Editing a nanobody against KdpE

The nanobody covers a mostly helical surface of the transcriptional regulatory protein KdpE. Leucine, alanine and tryptophan side chains there offer nonpolar contact, while acidic and amide side chains offer hydrogen bonds. Neighbouring loops complete the site.

Target sequence: MTRILVVDDDPHLLRALTIALTARGYQTNAVPDATTALQAAATHAPDLAVIDLGLPDLDGINIVESLRGWSTAPIIVLSARHDETAKINALDAGADDYVTKPFGMGELLARIRAALRRATPADEQPVITTAAFTVDLAAKRVTTAVGEVRLTPTEWHLLEILVRQPGRLVTQRQLLQEVWGPRYEKETNYLRVHLANLRRKLEPEPSQPRYLITEPGIGYRFTPDTPA

Starting nanobody: QLQLVESGGGLVQAGGSLRLSCTASGSVRGQGWFRQGPGKEREFVASISSRSGTTYYADSVKGRFTISRDNAKNTLYLQMNSLKSEDTAVYYCAAADLYFGYRREAHWGKGTRVTVSS

Predicted structure:
Amino acid sequence: MTRILVVDDDPHLLRALTIALTARGYQTNAVPDATTALQAAATHAPDLAVIDLGLPDLDGINIVESLRGWSTAPIIVLSARHDETAKINALDAGADDYVTKPFGMGELLARIRAALRRATPADEQPVITTAAFTVDLAAKRVTTAVGEVRLTPTEWHLLEILVRQPGRLVTQRQLLQEVWGPRYEKETNYLRVHLANLRRKLEPEPSQPRYLITEPGIGYRFTPDTPA
Amino acid sequence: QLQLVESGGGLVQAGGSLRLSCTASGSVRGQGWFRQGPGKEREFVASISSRSGTTYYADSVKGRFTISRDNAKNTLYLQMNSLKSEDTAVYYCAAADLYFGYRREAHWGKGTRVTVSS
Repeated sequence: MTRILVVDDDPHLLRALTIALTARGYQTNAVPDATTALQAAATHAPDLAVIDLGLPDLDGINIVESLRGWSTAPIIVLSARHDETAKINALDAGADDYVTKPFGMGELLARIRAALRRATPADEQPVITTAAFTVDLAAKRVTTAVGEVRLTPTEWHLLEILVRQPGRLVTQRQLLQEVWGPRYEKETNYLRVHLANLRRKLEPEPSQPRYLITEPGIGYRFTPDTPA
Repeated sequence: QLQLVESGGGLVQAGGSLRLSCTASGSVRGQGWFRQGPGKEREFVASISSRSGTTYYADSVKGRFTISRDNAKNTLYLQMNSLKSEDTAVYYCAAADLYFGYRREAHWGKGTRVTVSS
């Protein structure tokens, strides 16, 4: 049975989430604070965590960071609509996605299902295939319908980061630090240019990308072919 | 590959003190101390946020243990005071590296044994 940890200091929301998740067959552990959450996660590792960023004293982001010290389970954060800085900081700390308050329960459940489905595919998947292109991670080769596509080392590195984590949002800062190093964490123009070049080479319609998606103001994600 | 090396464990009488150290070979995000007593499941002891320096402690150790970090030495510490026999366990340091491009595994040290005699 899939275990979900839910962390939120609002007892009404915790109750609502517990009811909804239990009705969908999840085993739910709902806790009100950081210390209880970290203890629960260490004792009974969750398959996914939902963490409210609205916890006092930045506890939400701190919980995400602390959990990543030993957990690879997907983490979805609940965020206020206007708090872009908190969203970015949580993703940089290791969260996989966010849901903006107020939210419908259907939206949260859909993101939970998607995150659970995406768990751990990249290490076991040396070839990633879409309708438009194929990425061979072992050979460091990309092909399209017209043949092999030459990528620069920088373009390859960006593509590799995104395709190893299908569906996961990677922040601008994370990409810049990983590819160019910590000195470059604010150089979003470099990222934008290289992503545009990747799209030109790989997307059927580079101006309307289907696979290499921008999340405005936050970062990028690789979206594999989606069932209709 | 990130490596974590714990040290400072040993045999100590109840009421005594020990200081555990954990040195990381690379940059880490979020760190914590965990322990596993004989025949028990692993449990959380303490963590420290690298972003804010905020600390969290299990209720069983609050007031007796202090977690801290020396960023210059890339070393995490656990100061354990007023030790009890219930603190007897193998103590583990855990961390994840900062590189986010792949699915990451949590990294655990091999552990350092703490035995508290009555």

All structures and effects described here are computed predictions, and no binding has been measured. Residues are numbered sequentially along each chain, not by an antibody scheme. Every edit is made in the binder, and each mutant is compared with the parent, meaning the best design so far.

1. In the presence of Tyr56 to Asp, Phe100 to Asn and Tyr102 to Leu, predicted binding appears greatly diminished. In the parent, Tyr56 lies against target Ala34, Leu38, Asp59 and Asn62 and hydrogen-bonds to that aspartate. Phe100 rests on target Gly94, Arg168 and Gln174, and Tyr102 on target Glu160 and Arg164. The mutant cannot be placed reliably on the target. Removing three aromatic rings plausibly costs much buried surface, but no single edit can be blamed. The parent stays.

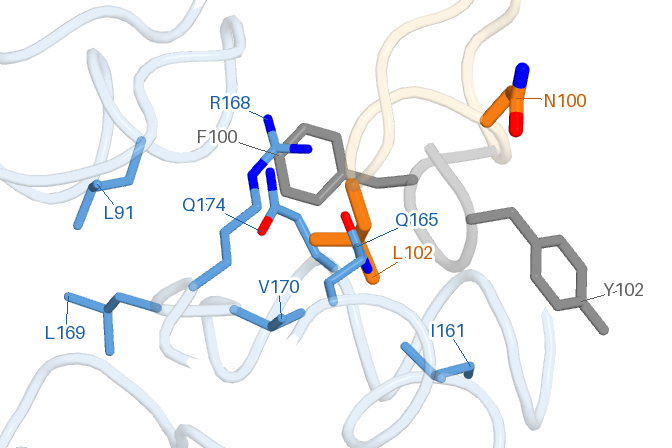
Tyr102 to Leu and Phe100 to Asn laid onto the parent's pose, with old side chains gray, new ones orange, and target residues, including Ile161, Arg168 and Gln174, blue. Only one of the repeated predictions is pictured each time, with dashes for its possible hydrogen bonds; a bond that most other predictions lack is treated as absent in the text.

2. If the binder is given Ala96 to Gly, it is predicted to bind the target better. Ala96 sits against target Arg68, whereas glycine only grazes Arg68 and Gly69. Elsewhere, binder Phe44 gains contact with target Trp70, while binder Ser49 and Phe100 lose their packing against target Asn62 and Arg168, respectively. Removing the methyl group, or freeing the backbone, may let the binder settle more comfortably. This mutant becomes the parent.

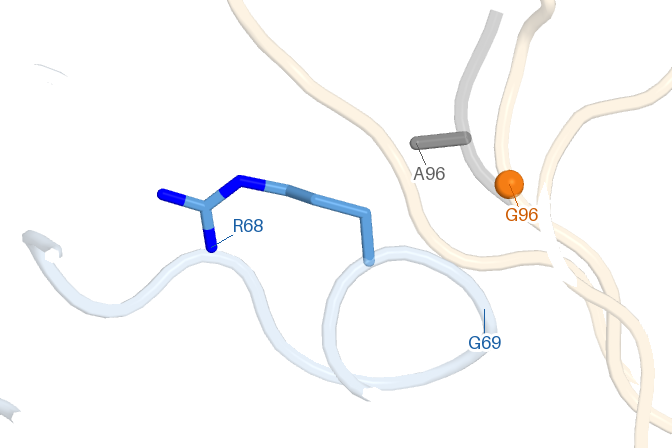
Ala96 to Gly beside target Arg68 and Gly69.

3. If Ser47 to Tyr, Ser52 to Gln and Ala94 to His are engineered into this binder, the target is expected to find it a far looser partner. The parent's Ser47 and Ser52 hydrogen-bond to target Ser66 and Asn62, respectively, and its Ala94 brushes target Gly69 and Trp70. No dependable complex emerges for the mutant. Each edit enlarges a small side chain, so crowding is a possible cause. None is kept.

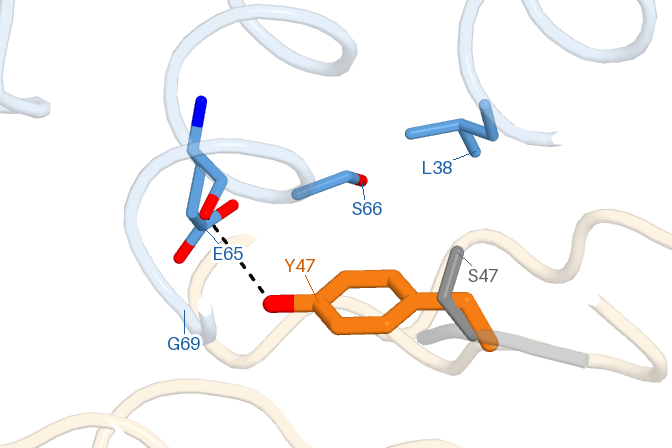
Ser47 to Tyr among target Leu38, Glu65, Ser66 and Gly69.

4. With Ser49 to Glu, Tyr56 to Phe and Glu105 to Asp present, modelled binding appears sharply diminished. In the parent, Ser49 hydrogen-bonds to target Glu65, Tyr56 does so to target Asp59 and Asn62, and Glu105 just reaches target Thr72. The mutant's placement is too uncertain to read contacts from. A new carboxylate near target Glu65 could be repelled, and phenylalanine lacks tyrosine's hydroxyl, but these effects are not separated here. The parent is retained.

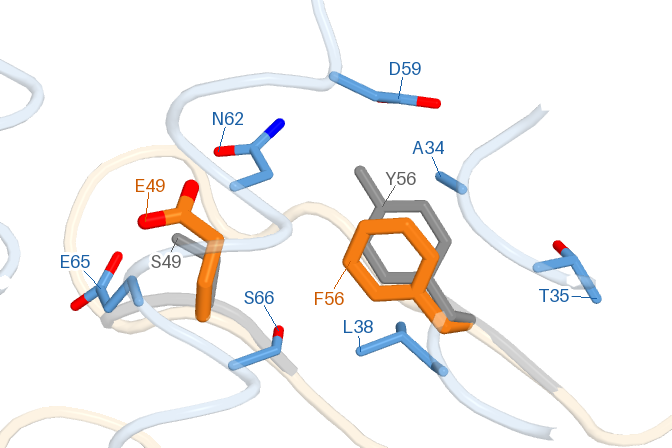
Tyr56 to Phe and Ser49 to Glu laid onto the parent's pose, near target Leu38, Asp59, Asn62 and Glu65.

5. Given Tyr56 to Phe alone, the binder is predicted to bind worse. The ring still meets target Ala34, Leu38 and Asn62, but it loses all contact with target Asp59 and the hydrogen bond to Asn62. Since only the hydroxyl is removed, its polar bonds seem to matter. The setback is smaller than in mutant 4, suggesting that at least one of the other edits there adds harm. Tyr56 stays.

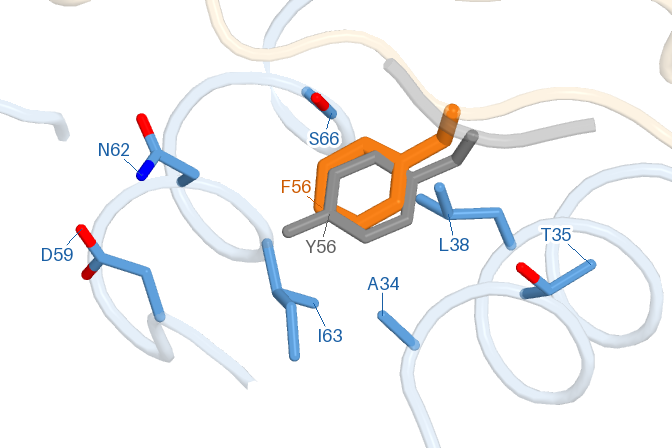
Tyr56 to Phe with target Ala34, Leu38, Asp59 and Asn62.

6. If Gly101 to Arg and Tyr102 to Arg are built in, the target is expected to find the binder a tighter partner. Gly101 only skims target Gln165 and Arg168, whereas Arg101 forms a salt bridge with target Glu178 and a hydrogen bond to His157. Tyr102 leans on target Ile161 and Arg164, but Arg102 finds no lasting partner. Binder Arg29 also gains a hydrogen bond to the backbone of target Ala93. The new charge pair is an attractive explanation, though neither edit is tested alone. Both carry forward.

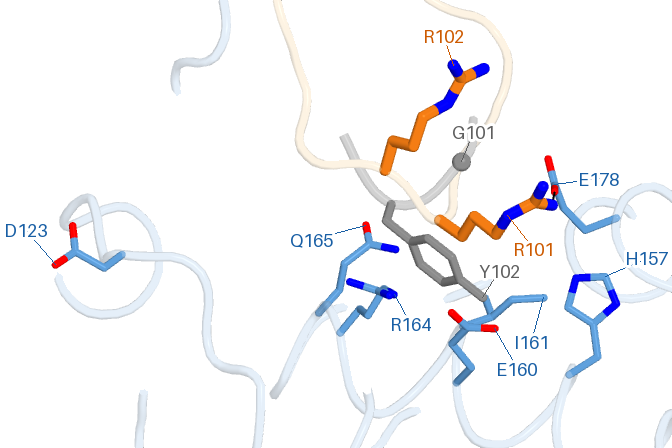
Gly101 to Arg and Tyr102 to Arg near target His157, Ile161, Arg164 and Glu178.

7. In the presence of Gly96 to Ala, computed binding appears diminished. Either residue makes only glancing contact with target Arg68 and Gly69, so the local contacts do not explain the result. Farther away, the binder loses the hydrogen bonds from Arg29 to target Ala93 and from Arg101 to target His157, and its Arg104 leaves target Thr72. Together with mutant 2, this suggests that glycine acts through the shape of the loop. Gly96 is kept.

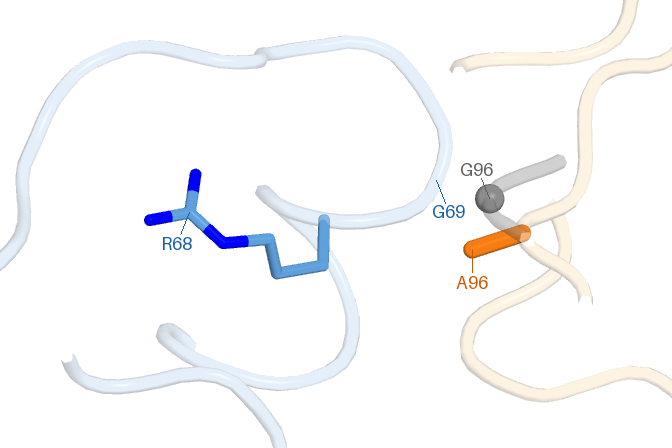
Gly96 to Ala next to target Arg68 and Gly69.

8. If the binder receives Arg51 to Asp, Ala94 to Tyr and Arg101 to Leu, it is predicted to bind better. Asp51 has no steady partner, giving up arginine's hydrogen bonds to target Glu65 and Asn89 but also removing a positive charge near target Arg173. Tyr94 lies against target Gly69 and Trp70, which alanine scarcely reaches, and hydrogen-bonds to Ser66. Leu101 trades the links to target His157 and Glu178 for packing against Val170 and Gln174, and its backbone bonds to Gln165. Binder Arg29 gains a salt bridge with target Glu65, although binder Ser49 and Ser52 lose hydrogen bonds. Fuller packing and less repulsion may outweigh the losses, but the credit belongs to the set. All three edits enter the parent.

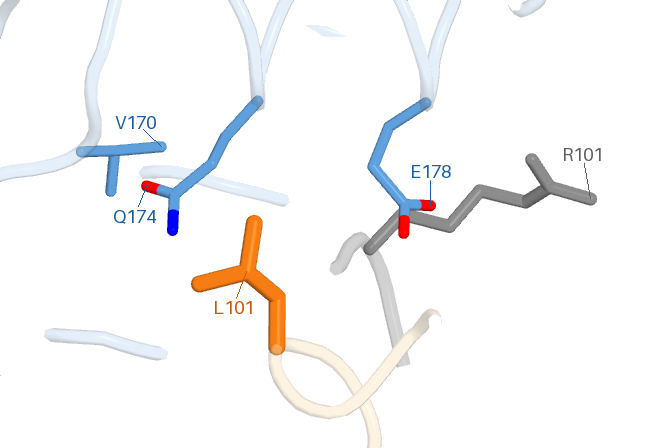
Arg101 to Leu near target Val170, Gln174 and Glu178, with the old binder laid onto the new pose.

9. If Tyr56 to Trp is engineered in, the target is expected to find the binder a much looser partner. Tryptophan touches target Leu38 and Leu58 but abandons Ala34, Asp59 and Asn62, hydrogen bonds included. Binder Phe44 and Ala58 also come away from target Gln39. The larger ring apparently cannot reproduce tyrosine's fit and disturbs its neighbours. The edit is dropped.

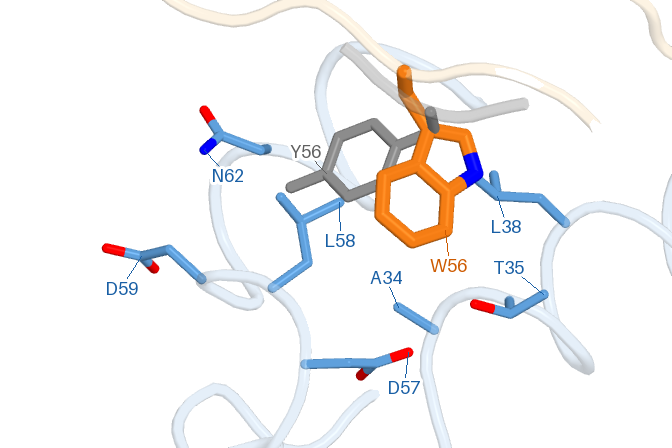
Tyr56 to Trp among target Leu38, Leu58, Asp59 and Asn62.

10. In the presence of Ser49 to Arg, predicted binding appears greatly diminished. Serine lightly touches target Asn62 and Glu65. Arginine lies along target Ile61 and Asn62 and forms a salt bridge with target Asp59, while binder Tyr56 loses its hydrogen bonds to that aspartate and to Asn62. The new salt bridge seems to displace a more valuable interaction. The parent stands.

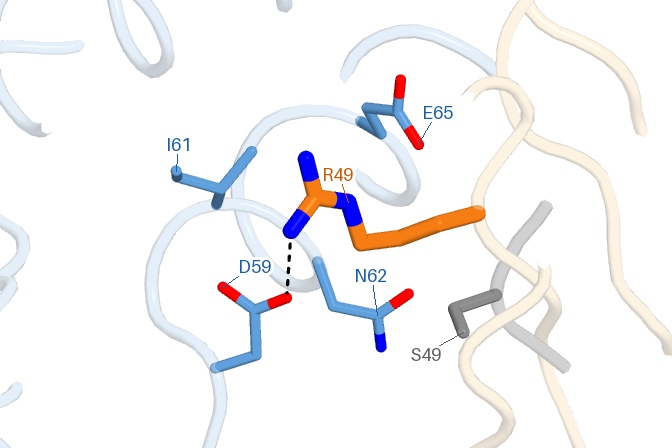
Ser49 to Arg with target Asp59, Ile61, Asn62 and Glu65.

11. Given Ser50 to Asn, the binder is predicted to bind about as well as before. Serine hydrogen-bonds to target Glu65 through its backbone and side chain, and asparagine keeps only the backbone bond. Binder Ser49 gains hydrogen bonds to target Asn62 and Glu65, which may compensate. The parent keeps Ser50.

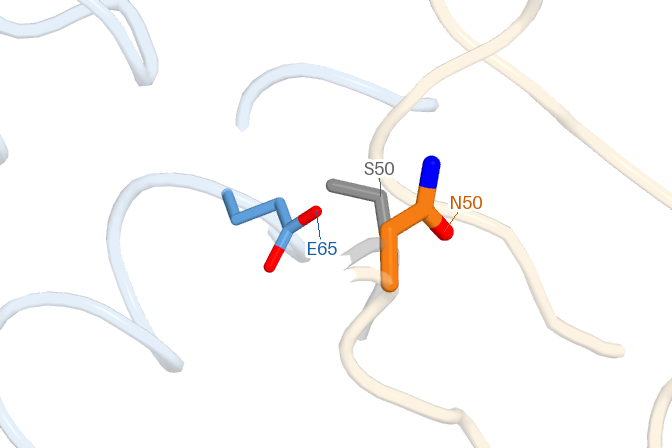
Ser50 to Asn beside target Glu65.

12. If Tyr94 to Val and Tyr99 to His are introduced, the target is expected to find the binder a far looser partner. Val94 still meets target Trp70 but loses tyrosine's contact with Gly69 and hydrogen bond to Ser66. His99 hydrogen-bonds to target Glu178, which Tyr99 only brushes. Binder Ser50 also loses its side-chain bond to target Glu65, and binder Asp51 comes near that like charge. Shortening residue 94 is a plausible cause, although it is not isolated. Neither edit is kept.

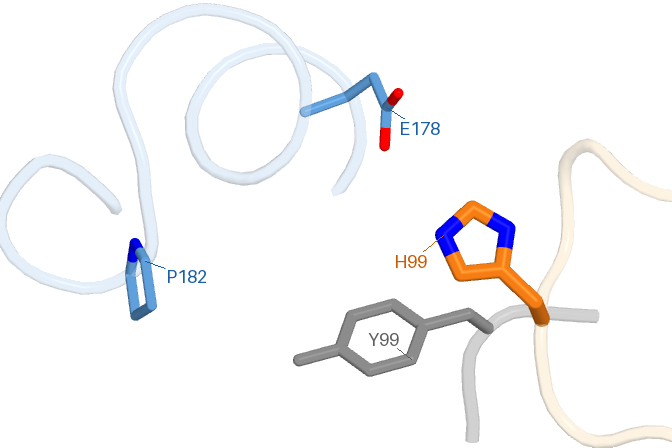
Tyr99 to His near target Glu178 and Pro182.

13. With Ser50 to Thr present, modelled binding appears essentially unaffected. Threonine also carries a hydroxyl and preserves the backbone and side-chain hydrogen bonds to target Glu65, so there seems to be room for its methyl group. As in mutant 11, binder Arg42 loses a hydrogen bond to the backbone of target Ala42 at little apparent cost. The parent is unchanged.

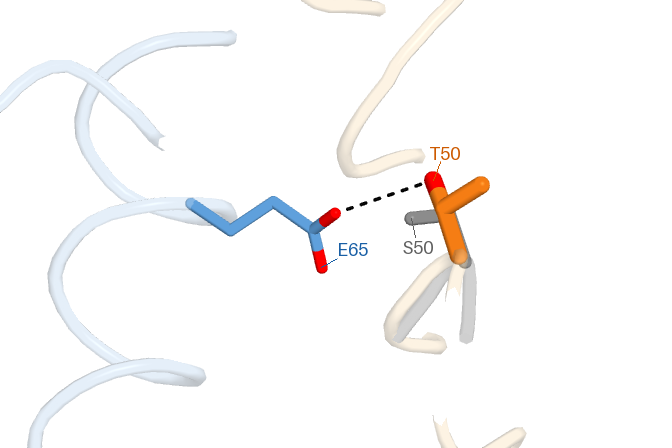
Ser50 to Thr beside target Glu65.

14. If the binder is given Ser49 to Asn, Tyr56 to Gln and Ala106 to Asn, it is predicted to bind much worse. Asn49 gains a hydrogen bond to target Glu65. Asn106 keeps alanine's contact with target Trp70 and adds bonds to the backbone of Trp70 and Ser71. Gln56, however, merely grazes target Asn62, without tyrosine's packing or hydrogen bonds. The single edits at position 56 make this loss the leading suspect, though the others may contribute. All three are discarded.

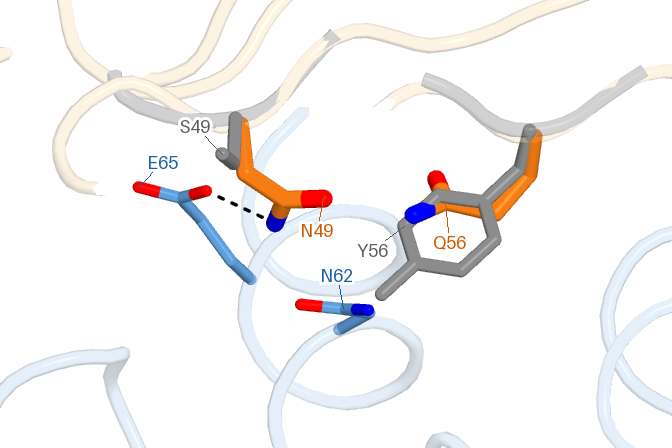
Tyr56 to Gln and Ser49 to Asn near target Asn62 and Glu65, with the old binder laid onto the new pose.

15. If Ser49 to Asn, Gly96 to Met and Arg104 to Lys are engineered in, the target is expected to find the binder a much looser partner. The parent's Ser49 and Gly96 hardly touch the target, while its Arg104 rests on target Thr72, near the like charge of Arg168. The mutant yields no trustworthy arrangement, so its contacts offer no explanation. Methionine may be ill suited where even alanine is disfavoured, but it is not tested alone. The parent remains.

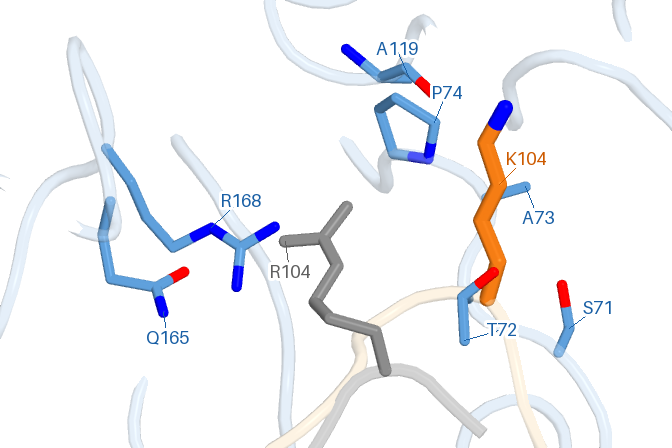
Arg104 to Lys laid onto the parent's pose, near target Ser71, Thr72 and Arg168.

The best design is mutant 8, which is predicted to bind far better than the starting nanobody. Its net edits are Arg51 to Asp, Ala94 to Tyr, Ala96 to Gly, Gly101 to Leu and Tyr102 to Arg, and its interface is modelled with confidence.

Final sequence: QLQLVESGGGLVQAGGSLRLSCTASGSVRGQGWFRQGPGKEREFVASISSDSGTTYYADSVKGRFTISRDNAKNTLYLQMNSLKSEDTAVYYCYAGDLYFLRRREAHWGKGTRVTVSS

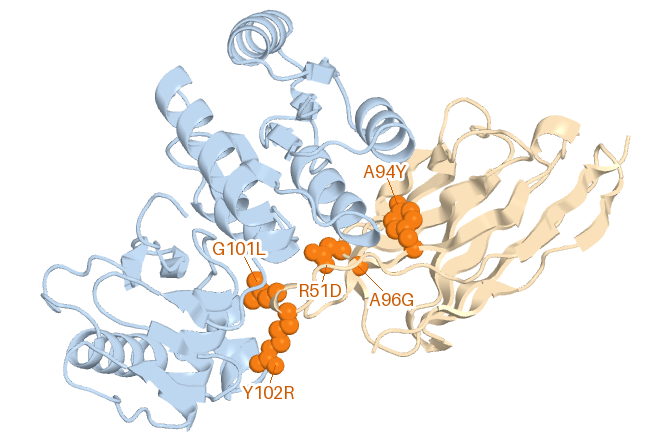
The whole final complex, with the target pale blue, the binder pale orange and the side chains that differ from the start as orange spheres.

The predictions favour tyrosine at binder position 56, with its ring against target Ala34 and Leu38 and its hydroxyl bonded to target Asp59 and Asn62. They also favour glycine at 96. Target Trp70 is covered by binder Phe34, Tyr94, Ala106 and Trp108, while target Glu65 is held by binder Arg29 and Ser50, the latter replaceable by threonine or asparagine. Binder Leu101 supplies nonpolar contact with target Val170, and in the final complex binder Arg102 pairs with target Glu178. The binder's Asp51, Tyr94, Leu101 and Arg102 are supported only as parts of combined edits.

The predictions argue against replacing binder Tyr56, even with another aromatic residue, and against adding a side chain at 96. Position 49 seems best left small and position 94 left as tyrosine, although only Ser49 to Arg is tested alone at these sites. An added salt bridge or hydrogen bond is not favoured when it comes at the expense of the contacts these tyrosines make.